The site on the Sordariomycetes alpha N-terminal protein methyltransferase 1 posed a mixed chemical problem. Aromatic and aliphatic side chains, many on loops, lay among carboxylates and exposed backbone, so a binder had to cover greasy surface without stranding polar groups.

Target sequence: MSAPGEDILPADTKISKDDGRQYWQGIDADVNGMLGGFPYISKVDLQGSRNFLAKLGIGTKDGQHTVSSALEGGAGIGRITQGLLLDIAEQVDIVEPIAKFTDSLRGKSGVRNIYNIGLEEWGPKDDVKYDLIWNQWCLGHLTDEQLIHYLERCKTALKPDSGLIVVKENLSTSGTDLFDEVDSSVTRIDEKFQSLFKGAGLTLIKTEIQLGFPKELFPVRMYALKP

Starting minibinder, 85 residues: MFFYLRYSSYTLDESGLRKFFKMVYSFYRHFKERGVDREEIKRIVISVLSRSGFAALYRKKGLRPERIFELIEEGRLDEIYELLE

Here is the predicted structure of the unmutated complex.
Amino acid sequence: MSAPGEDILPADTKISKDDGRQYWQGIDADVNGMLGGFPYISKVDLQGSRNFLAKLGIGTKDGQHTVSSALEGGAGIGRITQGLLLDIAEQVDIVEPIAKFTDSLRGKSGVRNIYNIGLEEWGPKDDVKYDLIWNQWCLGHLTDEQLIHYLERCKTALKPDSGLIVVKENLSTSGTDLFDEVDSSVTRIDEKFQSLFKGAGLTLIKTEIQLGFPKELFPVRMYALKP
Amino acid sequence: MFFYLRYSSYTLDESGLRKFFKMVYSFYRHFKERGVDREEIKRIVISVLSRSGFAALYRKKGLRPERIFELIEEGRLDEIYELLE
Repeated sequence: MSAPGEDILPADTKISKDDGRQYWQGIDADVNGMLGGFPYISKVDLQGSRNFLAKLGIGTKDGQHTVSSALEGGAGIGRITQGLLLDIAEQVDIVEPIAKFTDSLRGKSGVRNIYNIGLEEWGPKDDVKYDLIWNQWCLGHLTDEQLIHYLERCKTALKPDSGLIVVKENLSTSGTDLFDEVDSSVTRIDEKFQSLFKGAGLTLIKTEIQLGFPKELFPVRMYALKP
Repeated sequence: MFFYLRYSSYTLDESGLRKFFKMVYSFYRHFKERGVDREEIKRIVISVLSRSGFAALYRKKGLRPERIFELIEEGRLDEIYELLE
């Protein structure tokens, strides 16, 4: 809960990179902190993501295609890496600032580069382009300005014409962005996300609400974006 | 990076407490009705209980989240309210 004067400030101004990192450094790299201990929730989430990608033509079924390269922002322990991205991409690069989380991914078939830096510091290498950049449950640690700049860098890392950025995040339904003091993150309203995508010069080509979660949870929305 | 169960805030008073535990019971029912393993449901519910604004209250009253889960599982919300009075 914020002090009264702090409630006037936009939620993203309250973000502390150091506080967010400190929170996650304290979380075990195993099960409970990252849906690894919640196989049902993880299965529902991953299936929603697969269904969304299938509507974009990406997948392993007839009439769909897999891709050559993907980047995962904020991969954590690699739940989405291993449960989704490695099934549909030949090579997956990882951005995750907390090195202990990526230990189990090192040397795994299909996992290529692991960048143990923050999203706000990551930038593409000139010789690496992606068919798909996946960002899920990690963008709340970036201020609005940092998020626009990160998305701009993602945009330059896409393969021309075919590259796609996906954002999958919780939405605040309270009418305003909400700051979480526990992990120093922001839950944004849909209108904020749409404004930031536009600010980054990205076009929304498809969007969908994740089905199968309890009705009391804030909605989780997937956005597919192109330059 | 990570999923957190995100939901509306509750006022830190008796009304908010009751709404919070009704929400937790609804979470329990949602997963129970879909055949989710009891240990996973327990982990979900304990995660929600431990991150709530009411966590300091159960700690003060000596009521462990595991016991609260048992009461939720049995639908005994009124007993939770009484124990936290």

All structures and binding changes here were computed, and none was measured at the bench.

The binder's N-terminal loop ran past target Trp24 and Trp137, with its Arg6 pairing with target Asp180 and Asp183. Its first two helices covered the target stretches Gly37 to Ile41 and Gly212 to Leu217. Below, mutated residues are always the binder's, and the partners they touch are the target's.

The first step changed Phe3 to Asp and Tyr4 to Trp in that loop. Phe3 had rested on target Leu35, Ile41, Trp137 and Leu217, while Tyr4 only grazed the surface. So edited, the binder was predicted to bind about as strongly, and the start remained the running best. Asp3 lay near the like charge of Asp183, but Trp4 took over the hydrophobic patch, probably compensating.

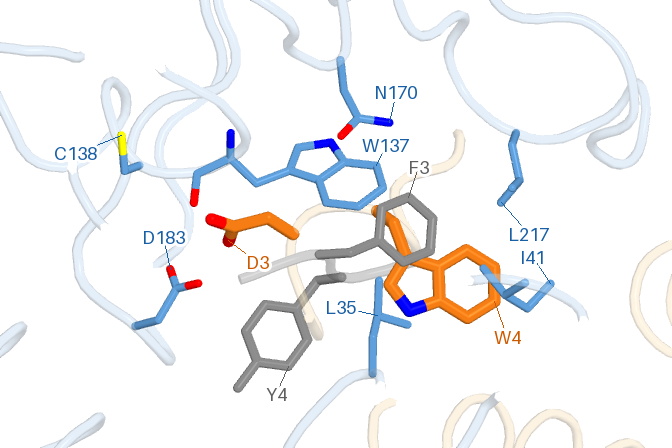
Phe3 to Asp and Tyr4 to Trp, with old side chains gray, new ones orange, and target residues including Trp137 and Asp183 blue. Here and below, any dashes link polar atoms that lie close in one sampled model; the text follows the consensus of the predictions, so the two can differ.

Next came Tyr4 to Leu and Leu5 to Asp, where Leu5 had touched target Leu217. One would expect this variant to bind more weakly than the running best. Leu4 reached Leu217, but Asp5 found no stable partner, suggesting that a carboxylate suited this nonpolar spot poorly.

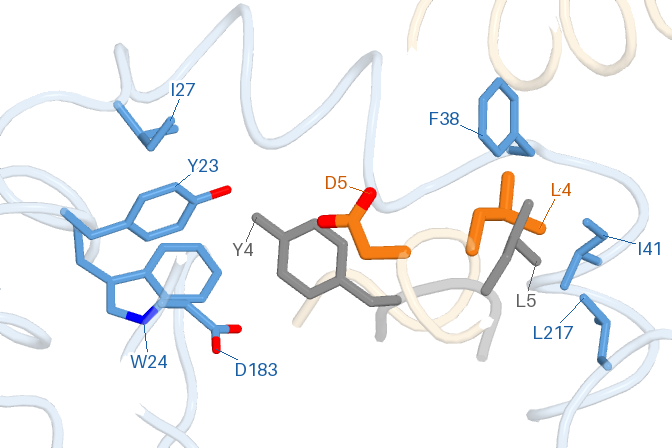
Tyr4 to Leu and Leu5 to Asp near target Trp24, Ile41 and Leu217.

Tyr7 to Glu, Arg34 to Pro and Glu40 to Asp followed. Tyr7 had skimmed target Glu216, helical Arg34 lay against Tyr40, and Glu40 hydrogen-bonded to the backbone of Tyr40 and Ile41. This binder was a far weaker predicted hit and could not be placed reliably. Proline may have disturbed the first helix, or the shorter aspartate may have fallen short of the backbone.

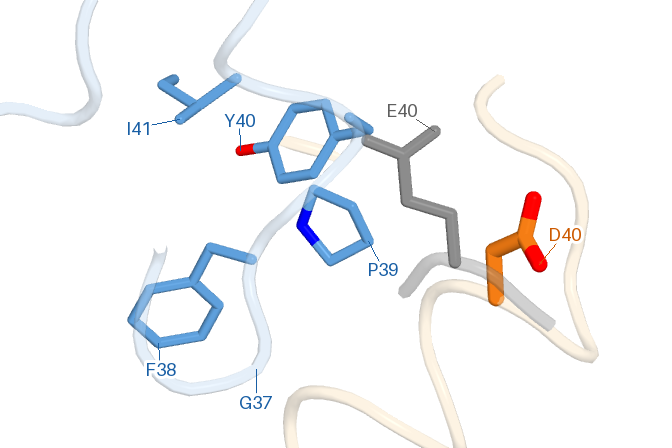
Glu40 to Asp beside target Phe38, Tyr40 and Ile41.

Leu5 to Met was paired with Phe27 to Ala in the first helix. Both old residues had touched target Leu217, and Phe27 also covered Pro214 and Glu216. As a result of these mutations, predicted affinity was lost. Met5 kept its contact whereas Ala27 hardly reached the target, making the missing ring the likelier cause.

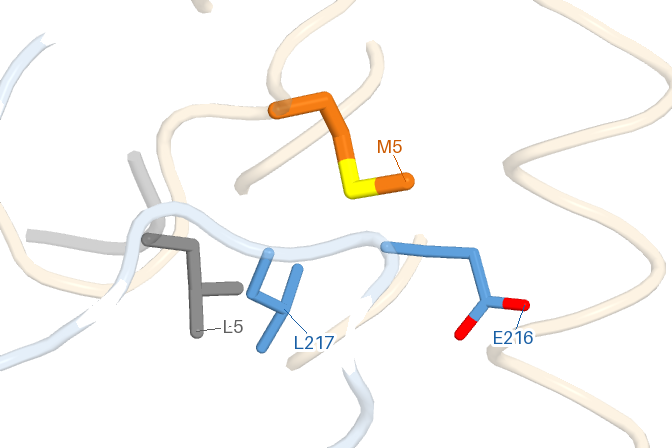
Leu5 to Met near target Glu216 and Leu217, with the old binder laid onto the new pose.

Another step combined Phe2 to Leu, where the ring had met target Trp24 and Met34, with Phe27 to Asn. With these mutations, the binder was predicted to bind much less strongly. No dependable pose emerged to explain it, though a polar residue would plausibly cover Pro214 and Leu217 badly.

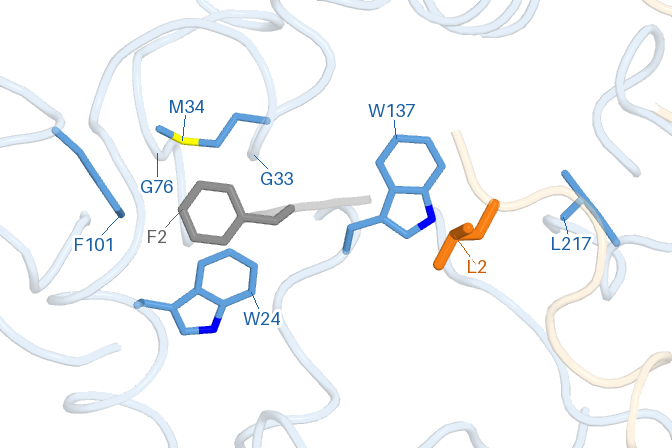
Phe2 to Leu near target Trp24 and Met34, with the variant laid onto the earlier pose.

Tyr7 to Phe and Ser8 to Lys altered loop residues that had only brushed the target around Phe218. One would expect this variant to bind more tightly, and it became the running best. The pose shifted, Phe7 settled against Glu216 and Leu217, and Lys8 lay along Glu216 to Phe218, hydrogen-bonding to the backbone of Lys215 and Glu216. Closer pairing of the two loops probably helped, though neither mutation was tested alone.

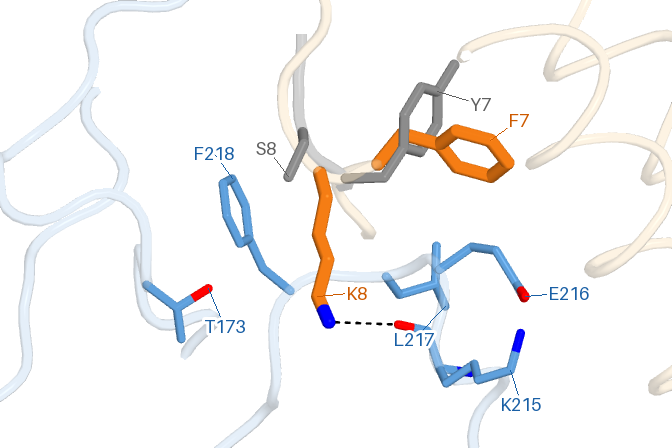
Tyr7 to Phe and Ser8 to Lys along target Lys215 to Phe218.

On that design came Phe3 to Tyr, Ser9 to Arg and His30 to Phe. Phe3 now lay against target Tyr23, Trp24, Ile27 and Gly33, Ser9 was scarcely engaged, and His30 touched Pro214 and bonded to the Gly212 backbone. The result was a far weaker hit in the prediction. Tyr3 approached Asp183, Arg9 bonded to the Phe179 backbone, and Phe30 covered Phe213 and Pro214. However, binder Lys8 lost its backbone bonds, which may have outweighed those gains.

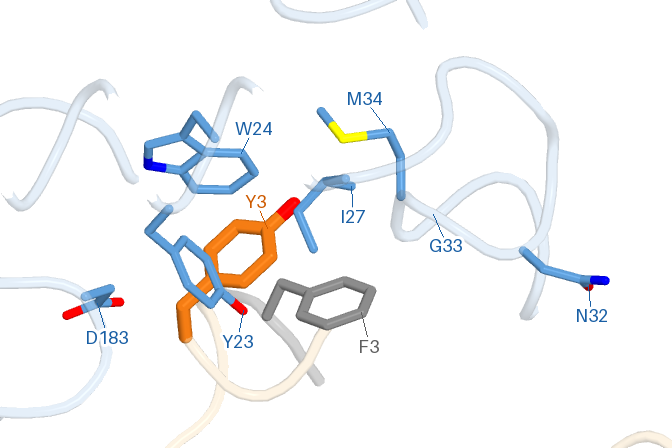
Phe3 to Tyr near target Tyr23, Trp24 and Asp183.

Arg6 to Lys and Arg43 to Gln changed the partner of the two target aspartates and a second-helix residue bonded to the Gly37 backbone. Computed affinity was neither gained nor lost, and the pair was not kept. Lys6 preserved both salt bridges, suggesting that either cation served. Gln43 lost its hydrogen bond, while binder Arg51 gained a salt bridge to Asp183.

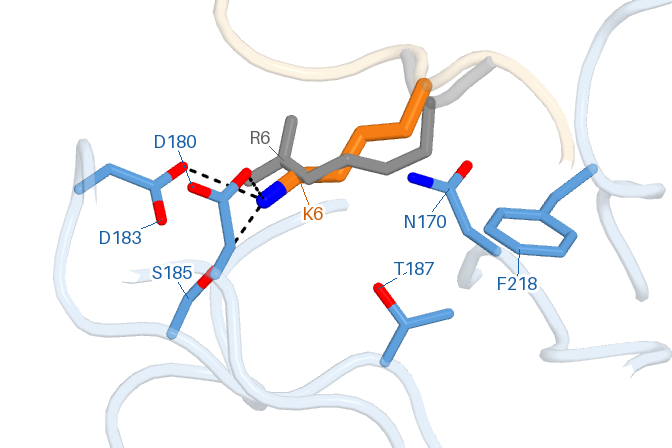
Arg6 to Lys beside target Asp180, Asp183 and Ser185.

Phe3 to Tyr was then joined by Phe31 to Leu and Arg51 to Ser. In the first helix, Phe31 had spanned target Tyr40, Ile41 and Pro214, while Arg51 made only glancing contact. Edited this way, the binder was predicted to bind far less strongly. Without a trustworthy pose the cause stayed uncertain, but leucine may have been too small to bridge those patches.

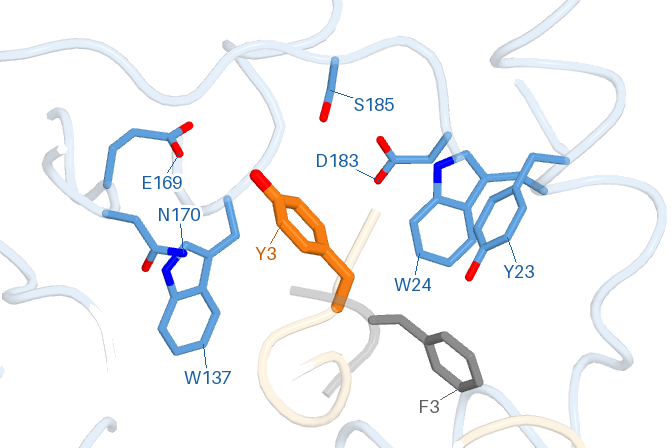
Phe3 to Tyr with target Tyr23, Trp24 and Trp137.

The following step coupled Phe3 to Tyr with Pro65 to Val, at a fourth-helix position without lasting target contact. One would expect weaker binding than with the running best. Tyr3 moved to Trp137 and Asn170, and binder Met1 and Tyr4 each lost contact with a partner. Loop rearrangement may have been responsible, although Val65, still off the interface, could have affected the fold.

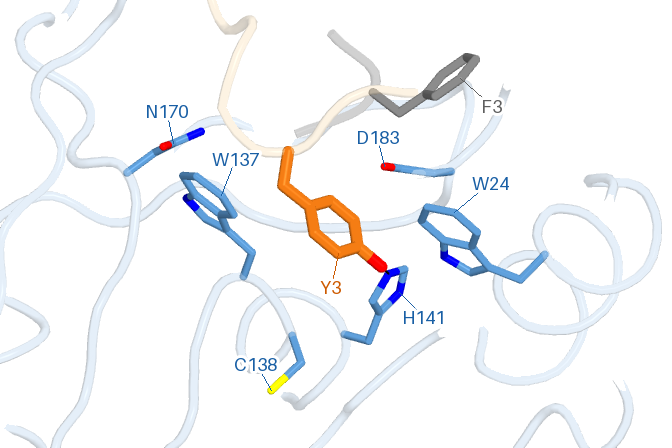
Phe3 to Tyr near target Trp24, Trp137 and Asn170, with the old binder laid onto the new pose.

Ser9 to Arg and His30 to Phe returned alongside Met23 to Ala, whose first-helix methionine had leaned on target Glu216. This binder was a stronger predicted hit and became the running best. Arg9 lay on Leu178 and bonded to the Phe179 backbone, Phe30 covered Phe213 and Pro214, and Ala23 largely withdrew. This time binder Lys8 kept its bonds, so the new contacts probably added to the existing ones.

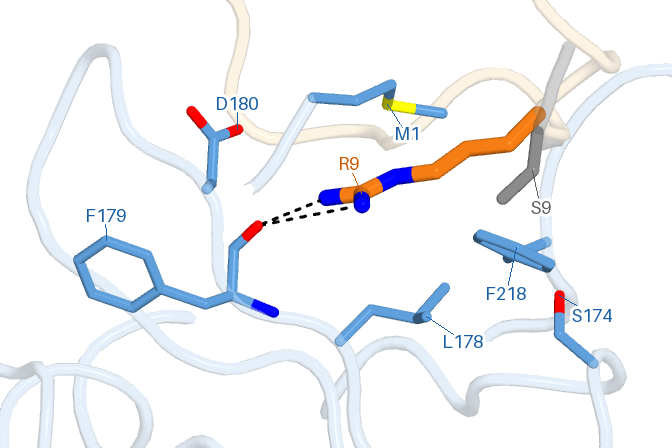
Ser9 to Arg beside target Leu178, Phe179 and Asp180.

Phe7 to Tyr, Lys8 to Ser and Arg9 to Ser restored the original residues where the loop had held target Lys215 to Phe218, Leu178 and Phe179. As a result, a great deal of predicted affinity was lost. The pose shifted and all three positions largely disengaged, supporting this segment's role as an anchor.

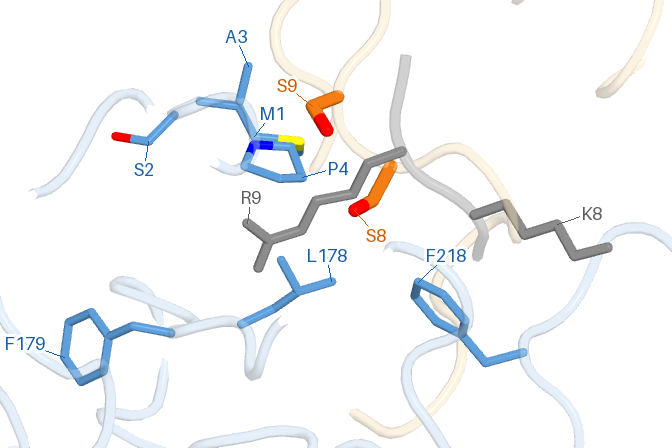
Lys8 to Ser and Arg9 to Ser near target Leu178, Phe179 and Phe218.

Phe3 to Tyr was next combined with Arg6 to Lys. In the running best, Phe3 sat on target Leu35 and Phe38, and Arg6 still held the aspartates. So mutated, the binder was predicted to bind about as strongly and was not carried forward. Tyr3 touched Trp24 and Phe38, and Lys6 retained the salt bridges, again suggesting that charge was what mattered.

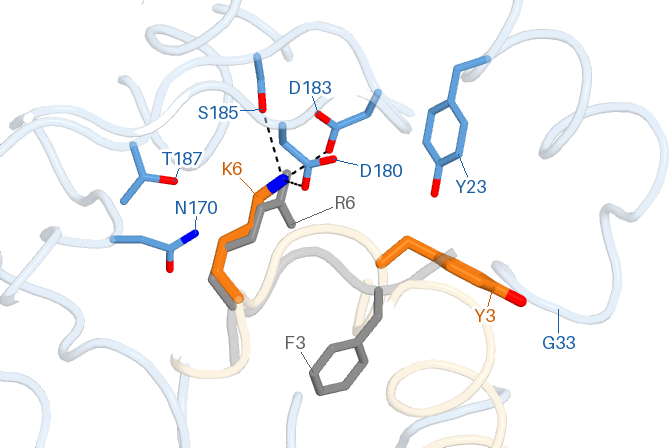
Arg6 to Lys and Phe3 to Tyr with target Tyr23, Asp180 and Asp183.

Phe3 to Tyr also accompanied Ser26 to Arg, replacing a first-helix serine that hydrogen-bonded to target Lys215 and Glu216. One would expect about equally tight binding, and the running best stood. Tyr3 met Trp24, Ile27 and Val31. Arg26 formed a salt bridge with Glu216 but approached Lys215, so attraction and repulsion may have offset each other.

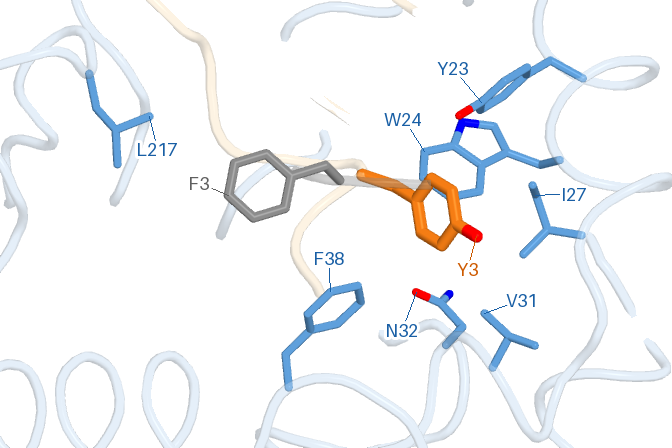
Phe3 to Tyr near target Trp24, Ile27 and Val31.

Phe3 to Tyr and Ser26 to Arg were then tried with Arg43 to Gln, where the arginine had engaged target Gly37 and Phe38. This was a comparable predicted hit and was not adopted. Tyr3 stayed near Trp24, Arg26 paired with Glu216 without the nearby like charge, and Gln43 let go. Apparently neither the salt bridge nor that loss was decisive, or they balanced.

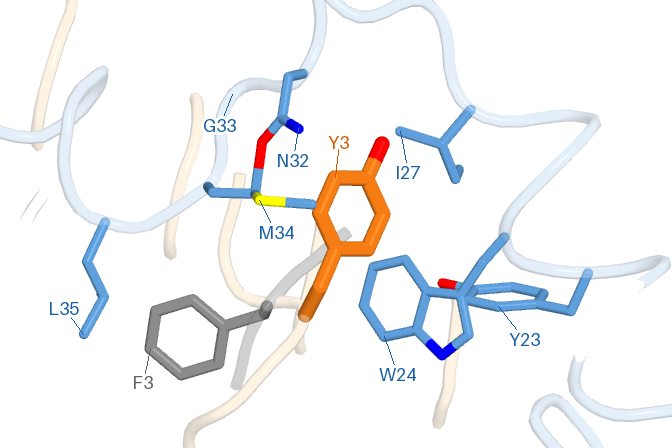
Phe3 to Tyr among target Tyr23, Trp24, Ile27 and Gly33.

Leu5 to Pro came with Phe27 to Trp. Leu5 by now nestled among target Ile41, Trp137, Phe213 and Leu217, and Phe27 still covered Pro214 and Leu217. Modelled affinity fell sharply as a result, and no pose was convincing. Proline may have distorted the loop, or tryptophan may have been too bulky.

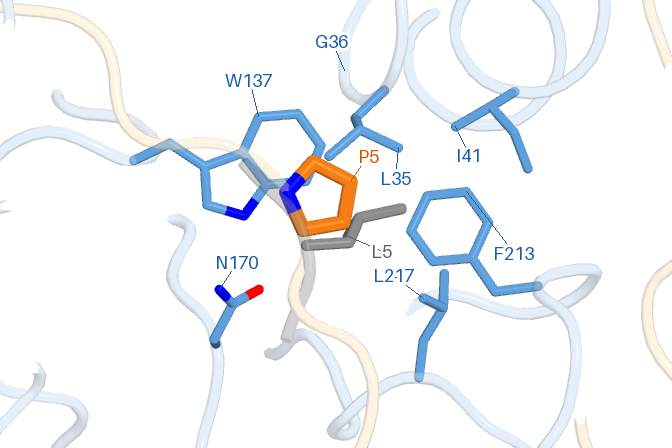
Leu5 to Pro among target Ile41, Trp137, Phe213 and Leu217.

Phe3 to Tyr was paired with Leu83 to Arg, at a fifth-helix position off the interface. With these mutations, the binder was predicted to bind about as strongly, and neither was retained. Tyr3 found Trp24, Ile27 and Met34, seemingly trading one hydrophobic surface for another, while Arg83 found no steady partner.

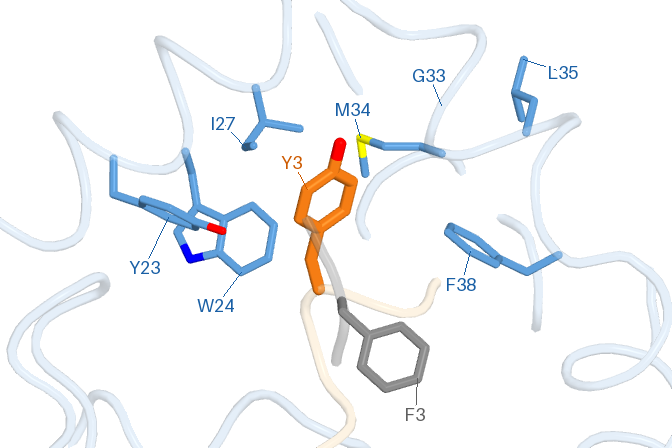
Phe3 to Tyr beside target Trp24, Ile27 and Met34.

The best design overall carried Tyr7 to Phe, Ser8 to Lys, Ser9 to Arg, Met23 to Ala and His30 to Phe. It was predicted to bind far better than the start, with a confidently modelled interface.

Final sequence: MFFYLRFKRYTLDESGLRKFFKAVYSFYRFFKERGVDREEIKRIVISVLSRSGFAALYRKKGLRPERIFELIEEGRLDEIYELLE

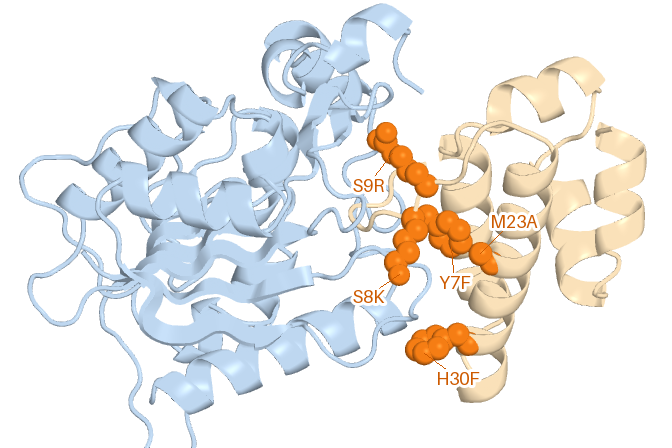
The final complex, with the target pale blue, the binder pale orange and side chains that differ from the start as orange spheres.

The predictions favored an extended binder loop with hydrophobic residues at positions 4 and 5 against target Trp137, and arginine or lysine at 6 facing target Asp180 and Asp183. They favored binder Phe7, Lys8 and Arg9 as a group, with the long basic residues lying on the surface and bonding to target backbone. In the helices, the preferred design placed phenylalanines at 27, 30 and 31 around target Pro214, and Glu40 against the backbone of target Tyr40.

Tyrosine at binder position 3 and arginine at 26 brought no evident predicted gain. Although mutations always came in combination, the predictions argued against aspartate or proline at 5, replacing Phe27 or Phe31, pairing a first-helix proline with a shortened Glu40, and returning positions 8 and 9 to serine.